Designing a minibinder against parrot profilin

The target was profilin from Psittacidae, the parrot family.

Target sequence: MDYWKQYINSILVDRIVEDVAIVGLSDNKCVWAAKPGGLLAAISPQEVGLITGQDRKMFLLTGITIAGKKCSVIRDNLLVDEDNVMDVRSKGNDSRSICIGKTPRALIFLMGKKGVHGGALNQKVHDMIVGMKV

Starting minibinder, 70 residues: PSPEAREGHRELARLYRRLEEKGLSEPPTPEEMAEFDRLAEVLLGAGPSDGAILLLFEVHAFMEEAMRRN

Predicted starting complex, target first:
Amino acid sequence: MDYWKQYINSILVDRIVEDVAIVGLSDNKCVWAAKPGGLLAAISPQEVGLITGQDRKMFLLTGITIAGKKCSVIRDNLLVDEDNVMDVRSKGNDSRSICIGKTPRALIFLMGKKGVHGGALNQKVHDMIVGMKV
Amino acid sequence: PSPEAREGHRELARLYRRLEEKGLSEPPTPEEMAEFDRLAEVLLGAGPSDGAILLLFEVHAFMEEAMRRN
């Protein structure tokens, strides 16, 4: 079993997490690992480029797209070094919280299970980023 | 986390600092790659914290990029 798959499986142990993807911030910005069959596996490099782009105000007007799913931006501190977290909510019938965390080399996308509050998901991602530093 | 996992996490952080000091222009040595493999096995086998998982990903991604550039 390769390490990338094991990283994903370890994150999926948490009961509040429905889906996960880890995306590299290298030149190609592709999905390095994701839950098999999950929505987040379909995140595109174009979407990542927009999500990490400098024009942050556009998100407030139009939202963003993640793996083809339109999302409202709830709070955007992705490029703020003291936070590095962005909270969004997918639009439509089965709306879900999605939290995006940024590390120096990657983005981590977590989607919460049905009914999971965005604050719980935000806290988890924030704790992951802080906990990385020992 | 177990004492084993806590120590593995600290060792991984030390490995990462050494790799970062070298930079991306130098590939990881066979010894550094073996050290990463051992730490990944220890951490993944011991039930790693979310922070340790994210650090594993970061170090792995760094090493892959350094190899790609060299």
């Amino acid at each position: 079993m390769d390490y990338w798959k094991q990283y994903i499986n370890s994150i999926l142990v948490d009961r509040i997490v429905e889906d996960v993807a880890i995306v590299g911030l290298s030149d190609n910005k592709c999905v390095w690992a994701a839950k098999p069959g999950g929505l987040l596996a379909a995140i595109s490099p174009q979407e990542v480029g927009l999500i990490t782009g400098q024009d942050r105000k556009m998100f407030l007007l139009t939202g963003i797209t993640i793996a083809g799913k339109k999302c409202s931006v709830i709070r955007d501190n992705l490029l703020v070094d003291e936070d590095n977290v962005m909270d969004v909510r997918s639009k439509g019938n089965d709306s879900r919280s999605i939290c995006i965390g940024k590390t120096p080399r990657a983005l981590i996308f977590l989607m919460g299970k049905k009914g999971v509050h965005g604050g719980a998901l935000n806290q988890k991602v924030h704790d992951m980023i802080v906990g990385m530093k020992v | 986390p177990s004492p084993e996992a806590r120590e593995g996490h600290r060792e991984l952080a030390r490995l990462y600092r050494r790799l970062e000091e070298k930079g991306l222009s130098e590939p990881p040595t066979p010894e550094e790659m073996a050290e990463f493999d051992r730490l990944a096995e220890v951490l993944l086998g011991a039930g790693p914290s979310d922070g340790a998982i994210l650090l594993l990903f970061e170090v792995h991604a760094f090493m892959e990029e350094a190899m790609r550039r060299n």

All structures and binding effects described here were predicted by computation, and none was measured.

The first mutant combined L56M and E65D in the binder's third helix, and predicted affinity decreased. Met56 lay against target Tyr7, as leucine had. Glu65 had only grazed target Ser26, whereas Asp65 formed a salt bridge with target Arg105. Elsewhere, binder Leu54 reached target Ile108, and binder His60 lost its hydrogen bond to Tyr7. The decrease could not be assigned to either swap, and the starting design remained the parent, the design on which new mutants were built.

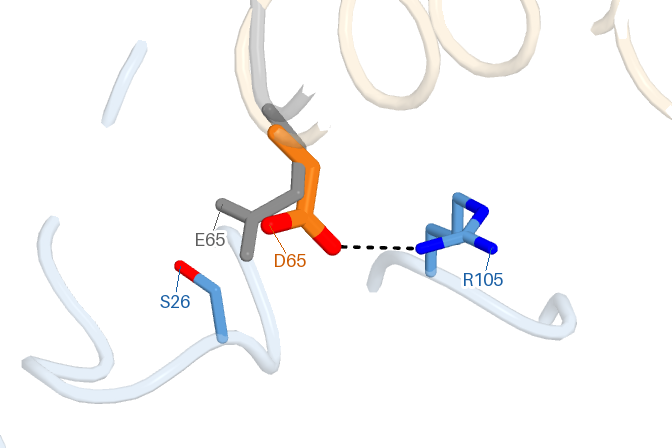
E65D beside target Ser26 and Arg105, with the old side chain in gray, the new one in orange and target residues in blue. Dashes in these pictures mark polar contacts in a single prediction; the text goes by what most predictions agree on, which may be fewer bonds.

A13K in the first helix came with L44H in the second, and the modelled interface improved. Ala13 had scarcely reached the target's terminal Val134. The longer lysine rested against it and hydrogen-bonded to the backbone of target Gly131 and Lys133. His44 kept leucine's contacts with target Tyr3 and Gln6 but left Tyr7, which binder Pro48 now met. A hydrogen bond from binder Asp37 to Tyr3 disappeared. Either swap could have supplied the gain, and both passed into the new parent.

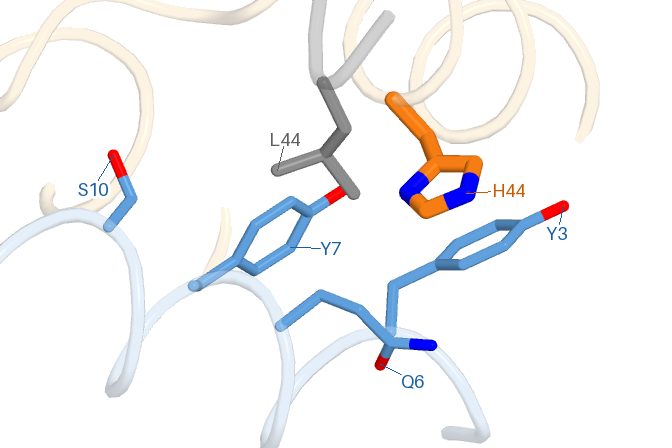
L44H with target Tyr3, Gln6, Tyr7 and Ser10.

With R17E and I53Y, predicted affinity decreased sharply. Glu17 gave up arginine's contact with target Val134. Ile53 had fitted against target Tyr7 and Ile11, but tyrosine kept only Tyr7, and binder Pro48 and Leu56 both lost touch with that ring. The bulky aromatic may have disturbed the packing around it, although the charge reversal at position 17 could also have contributed.

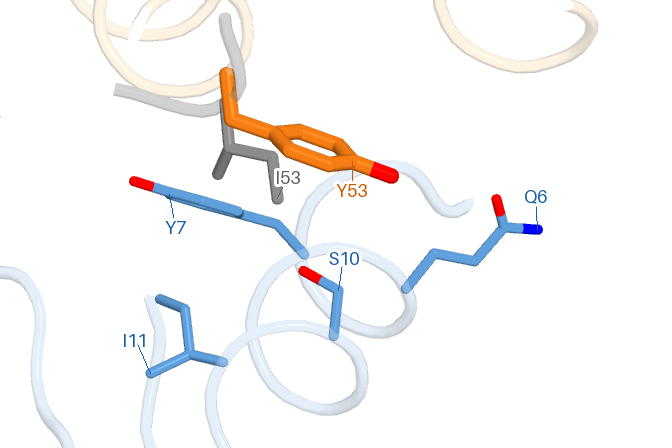
I53Y near target Gln6, Tyr7, Ser10 and Ile11.

The pair D50L and F62D was expected to reduce affinity. Leu50 still touched target Met128 and added Ile11, but could not keep aspartate's salt bridge to target Lys124. Position 62 made the opposite trade, replacing an aromatic ring against target Arg105 with a salt bridge to it. Together, the new contacts appeared to be worth less than the old ones, and neither swap was kept.

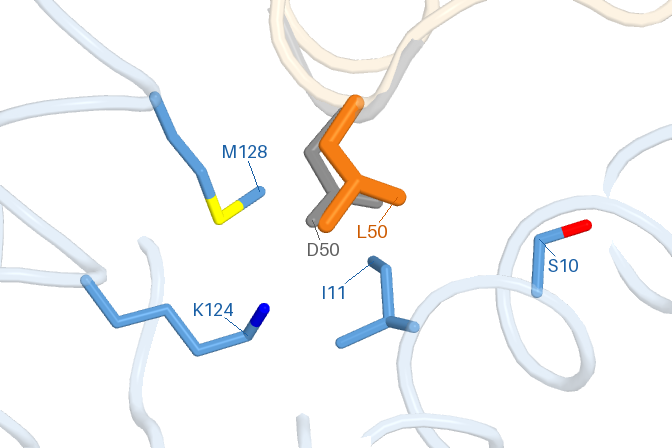
D50L among target Ser10, Ile11, Lys124 and Met128.

When A40G was paired with F57R, the modelled interface deteriorated severely, and the binder could no longer be placed reliably on the target. In the parent, Phe57 had filled a hydrophobic pocket formed by target Trp4, Tyr7, Ile22, Trp32 and Ala33, where burying a charged arginine would probably be costly. Binder Ala40 had sat against target Tyr3, and glycine both removed its side chain and may have loosened the second helix.

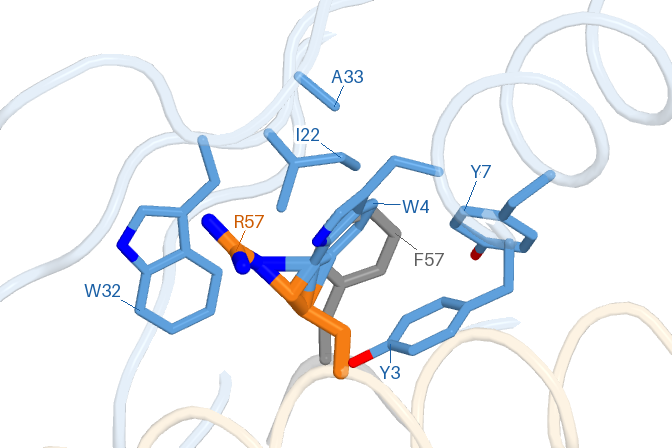
F57R with target Trp4, Tyr7, Ile22, Trp32 and Ala33.

The next mutant carried L24A and L54Q, and predicted affinity decreased steeply, leaving no dependable model of the complex. Leu24, in a binder loop, had only brushed target Arg105. Leu54 had nestled among target Thr103, Met128, Ile129 and Met132. A polar amide in that largely greasy patch seemed the likelier cause, though the swaps were not tested separately.

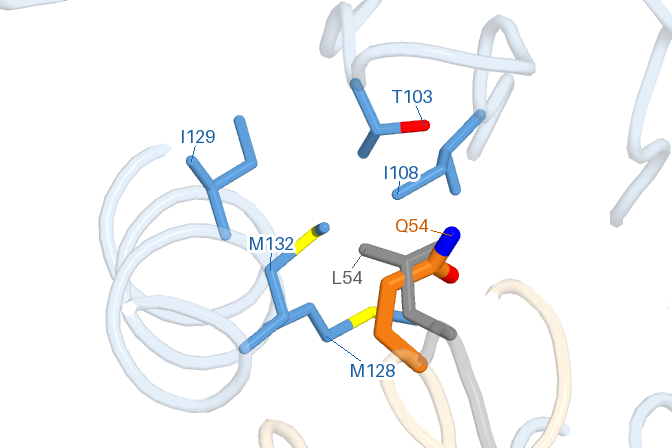
L54Q with target Thr103, Ile108, Met128, Ile129 and Met132.

On its own, E65A was expected to reduce affinity. In this parent, Glu65 formed a salt bridge with target Arg105, which the small, neutral alanine hardly reached. Losing that charge pair was the simplest explanation, and a new hydrogen bond from binder His44 to target Gln6 apparently did not compensate.

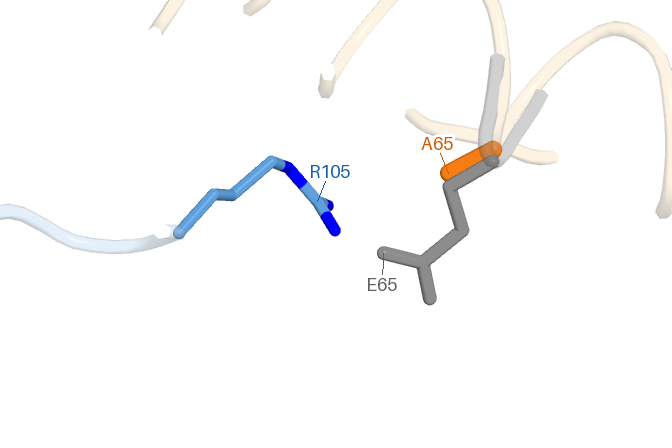
E65A next to target Arg105.

The neighboring swaps I53Y and L54K brought a large decrease in predicted affinity. No trustworthy bound arrangement emerged, so only the old contacts offered clues. Ile53 had covered target Tyr7 and Ile11, while Leu54 had occupied the patch around target Met128 and Ile129. Extra bulk at one site and a charge at the other plausibly spoiled the fit to a surface suited to aliphatic side chains.

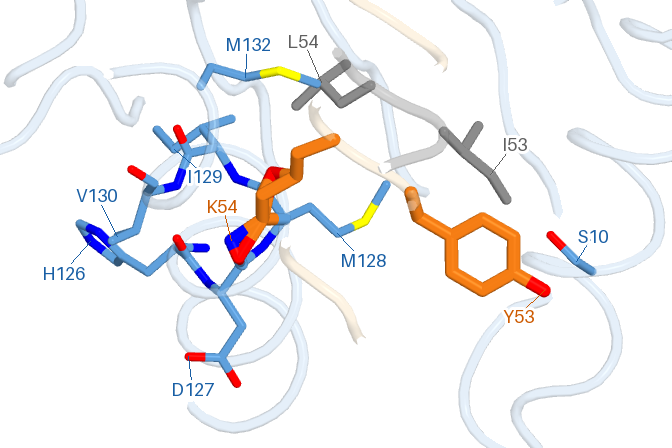
L54K and I53Y near target Ser10, Met128, Ile129 and Met132.

D50L returned alongside L56Y, and the modelled interface deteriorated. Leu50 again exchanged the salt bridge to target Lys124 for contact with Ile11. Leu56 had touched both Trp4 and Tyr7 of the target, but tyrosine kept only Tyr7, and binder His60 also lost Trp4. The shared result of the D50L mutants suggested that the salt bridge was useful, although each carried a second swap.

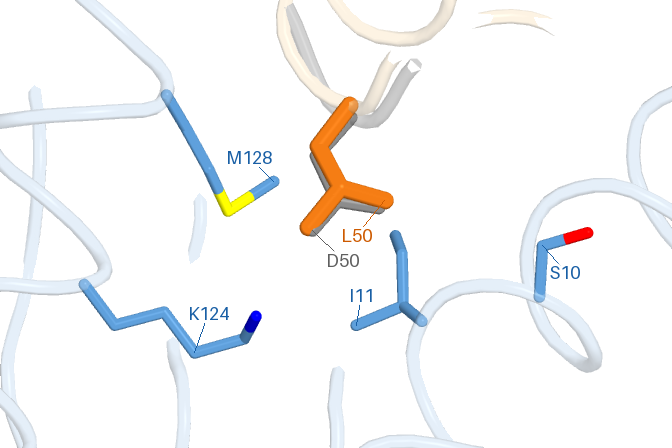
D50L shown with target Ser10, Ile11, Lys124 and Met128.

For P48I with F62A, predicted affinity decreased. Ile48 met target Tyr7 as proline had, and Ala62 still touched target Arg105. Binder Glu20 and Arg68 even gained salt bridges, to target Arg105 and Asp27 respectively, while binder Lys13 lost its hydrogen bond to target Gly131. These contacts did not clearly explain the result, and the parent was retained.

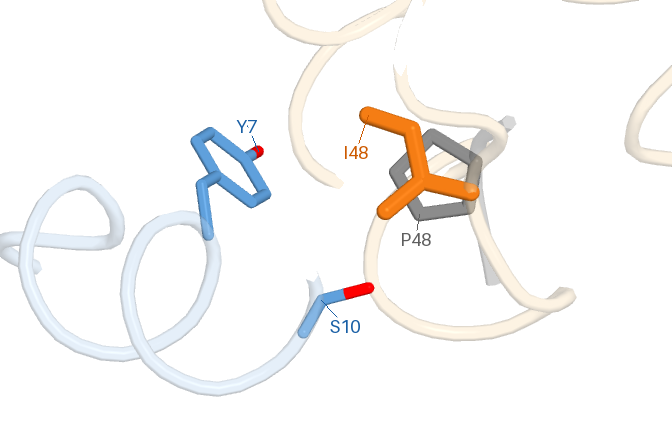
P48I beside target Tyr7 and Ser10.

The single swap H60A was expected to enhance affinity. Histidine and alanine both lay against target Trp4, and the only new contact was a salt bridge farther along the chain, between binder Arg68 and target Asp27. A small, nonpolar, helix-favoring residue may have sat more comfortably against the tryptophan, though the contacts alone did not establish this. The mutant became the parent.

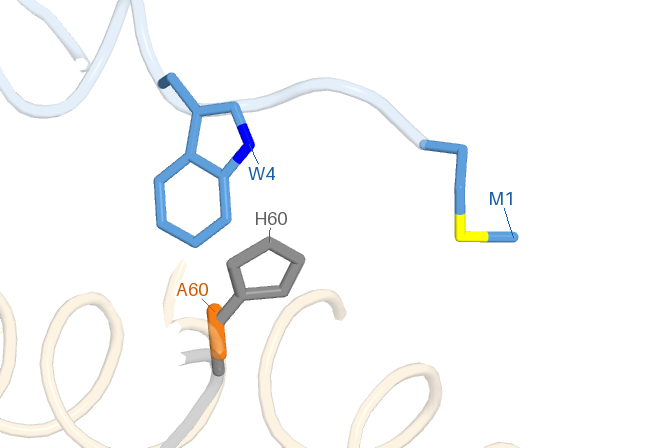
H60A with target Met1 and Trp4.

G51N and L55G were introduced together, and the modelled interface deteriorated markedly. Asn51 pressed against target Met128 and Gly131, which glycine had only skimmed, while Gly55 surrendered most of leucine's contact with target Met132. Binder Leu54 lost Met132 as well, although binder Tyr16 picked it up, and hydrogen bonds to target Lys133 and Tyr7 vanished. Adding bulk at a close approach and removing it one turn later may have shifted how the third helix sat.

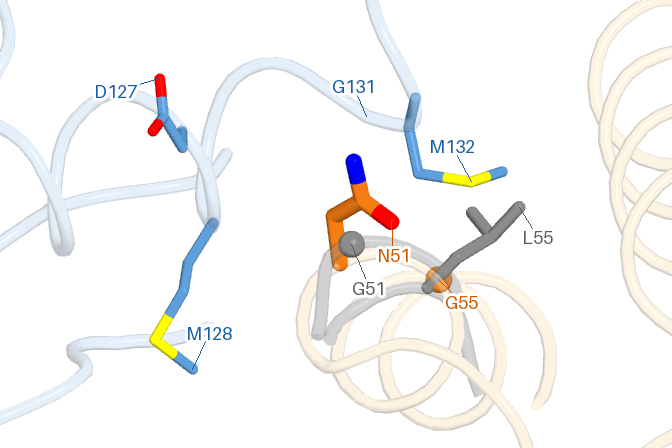
G51N and L55G near target Asp127, Met128, Gly131 and Met132.

With F57N alone, predicted affinity decreased greatly, and the binder's position on the target became uncertain. The phenylalanine ring had been surrounded by target Trp4, Tyr7, Ile22, Trp32 and Ala33. Asparagine was probably too small to fill that pocket and too polar to be buried in it. With no accompanying swap, the loss could be traced to position 57 itself.

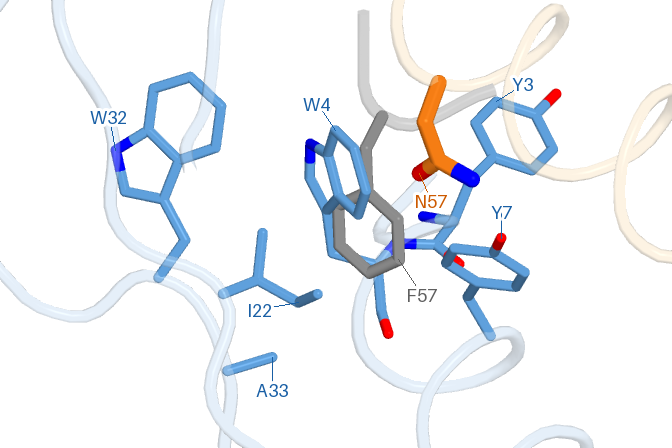
F57N among target Trp4, Tyr7, Ile22, Trp32 and Ala33.

K13L left predicted affinity essentially unchanged. Leucine lost lysine's hydrogen bonds to the backbone of target Gly131 and Lys133, along with its contact with Val134. It leaned on Lys133 instead, and binder His9 gained a hydrogen bond to the backbone of target Met132. The lysine's bonds therefore seemed replaceable, though Lys13 stayed in the parent.

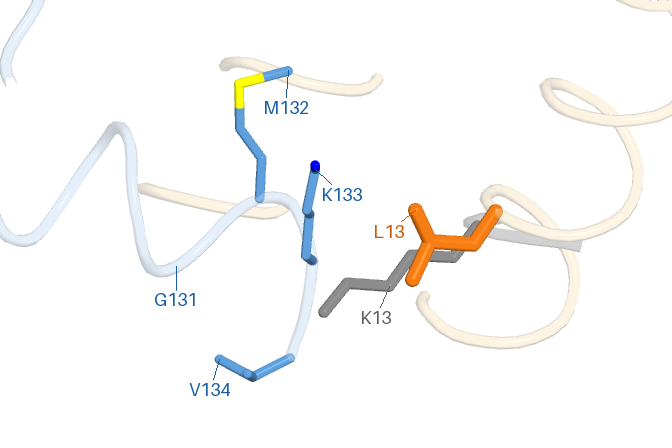
K13L alongside target Gly131, Met132, Lys133 and Val134.

With E20I and A40M, predicted affinity increased. Met40 preserved the backbone hydrogen bond to target Tyr7 and laid its long, flexible side chain against target Tyr3 and Trp4. Nearby, binder Phe36 gained contact with Trp4 and binder Glu41 with Tyr3, although the salt bridge from binder Arg68 to target Asp27 was lost. Ile20 merely grazed target Val134, where glutamate had made no lasting contact. Fuller coverage of the aromatic rings seemed the likely benefit, but neither swap was isolated. Both were carried forward.

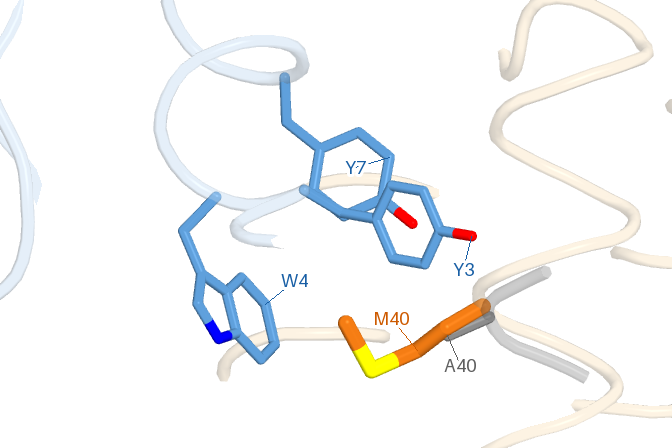
A40M with target Tyr3, Trp4 and Tyr7.

M40R together with E65R was expected to reduce affinity substantially. Arg40 still reached target Tyr3 but lost Trp4 and the backbone hydrogen bond to Tyr7, and binder Phe36 came away from Trp4 too. Arg65 replaced the acidic partner of target Arg105 with a like charge and only skimmed target Asp27. Both changes could have hurt, and the return of binder Arg68's salt bridge to Asp27 did not rescue the mutant.

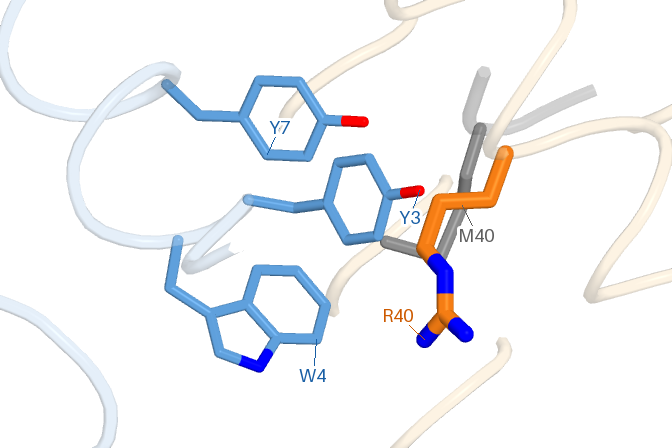
M40R beside target Tyr3, Trp4 and Tyr7.

In the mutant carrying Y16F and E58L, the modelled interface deteriorated so far that no reliable bound structure was obtained. Tyr16 had rested on target Val134, and phenylalanine removed only its hydroxyl. Glu58 had hydrogen-bonded to target Thr103 and the backbone of target Arg105, while also forming a salt bridge with that arginine. Leucine could supply none of these polar interactions, which made E58L the likelier cause, though it was not tried alone.

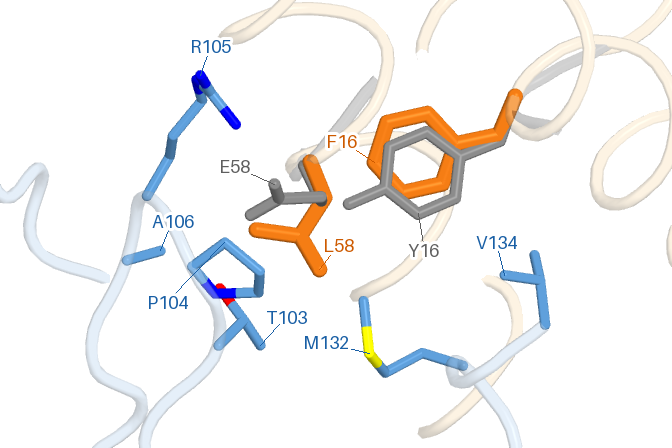
E58L and Y16F, laid onto the parent's pose, with target Thr103, Pro104, Arg105, Met132 and Val134.

After R17A, predicted affinity stayed about the same. Arginine had lain against target Val134, which alanine scarcely reached, and binder Lys13 lost its contact with that valine as well. Packing against the very end of the target thus seemed to contribute little. The parent kept Arg17.

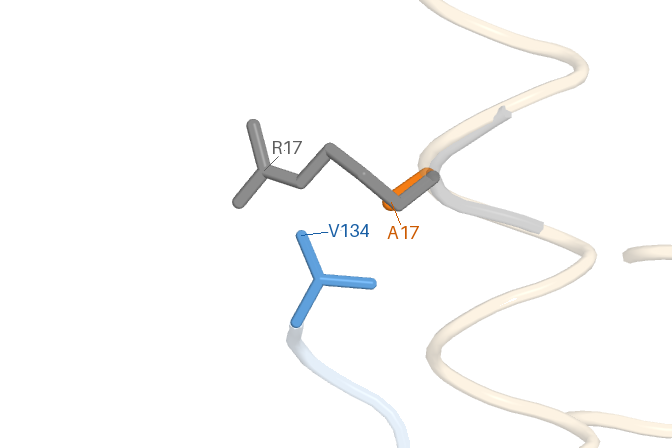
R17A next to target Val134.

Combining D50S with F57L produced a large decrease in predicted affinity. Ser50 kept target Met128 and removed a close approach of like charges at target Asp14, but gave up target Ile11 and the salt bridge to Lys124. Leu57 stayed in the pocket against target Trp4, Ile22 and Trp32 without reaching Ala33. Binder Glu58 also lost its salt bridge to target Arg105. An underfilled pocket and the missing charge pairs may both have mattered, and neither swap was kept.

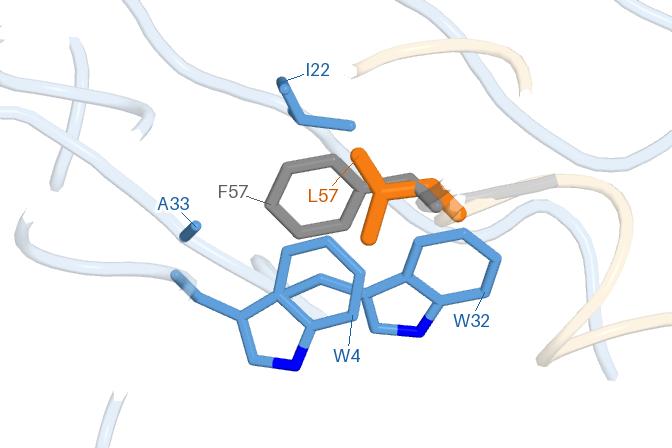
F57L with target Trp4, Ile22, Trp32 and Ala33.

The best design overall carried A13K, E20I, A40M, L44H and H60A. Its interface was modelled with confidence, and its predicted affinity was far above that of the starting design.

Final sequence: PSPEAREGHRELKRLYRRLIEKGLSEPPTPEEMAEFDRLMEVLHGAGPSDGAILLLFEVAAFMEEAMRRN

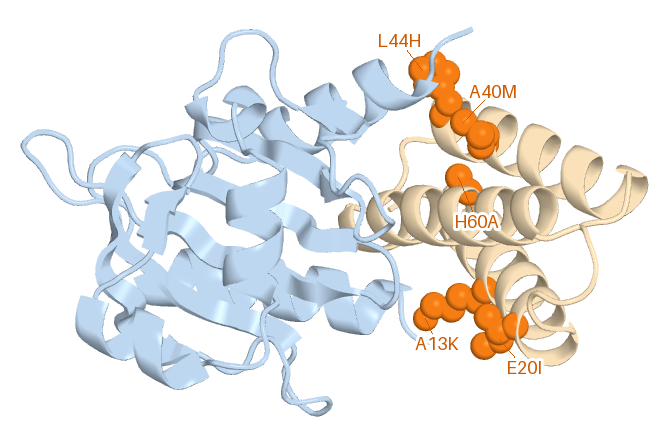
The whole final complex, with the target in pale blue, the binder in pale orange and the side chains that differ from the start as orange spheres.

Against this target, the predictions favored a hydrophobic center on the binder's third helix. Phe57 in the pocket lined by target Trp4, Ile22, Trp32 and Ala33 had the clearest support. Paired swaps also pointed to aliphatic side chains around it: Ile53 against target Tyr7 and Ile11, Leu54 among target Met128, Ile129 and Met132, and leucines at positions 55 and 56. Alanine was preferred to histidine at position 60, and the best design covered target Tyr3 and Trp4 with Met40 from the second helix, with binder His44 alongside.

Around that center, the predictions favored acidic binder residues, with Asp50 facing target Lys124, and Glu58 and Glu65 facing target Arg105. The first helix was more forgiving, accepting leucine at position 13 or alanine at 17. The models argued against polar or charged residues at binder positions 54 and 57, tyrosine at 53 or 56, glycine or arginine at 40, added bulk at 51 combined with glycine at 55, and removal of those acidic side chains. Of these warnings, only F57N and E65A rested on single swaps, so the others were less certain.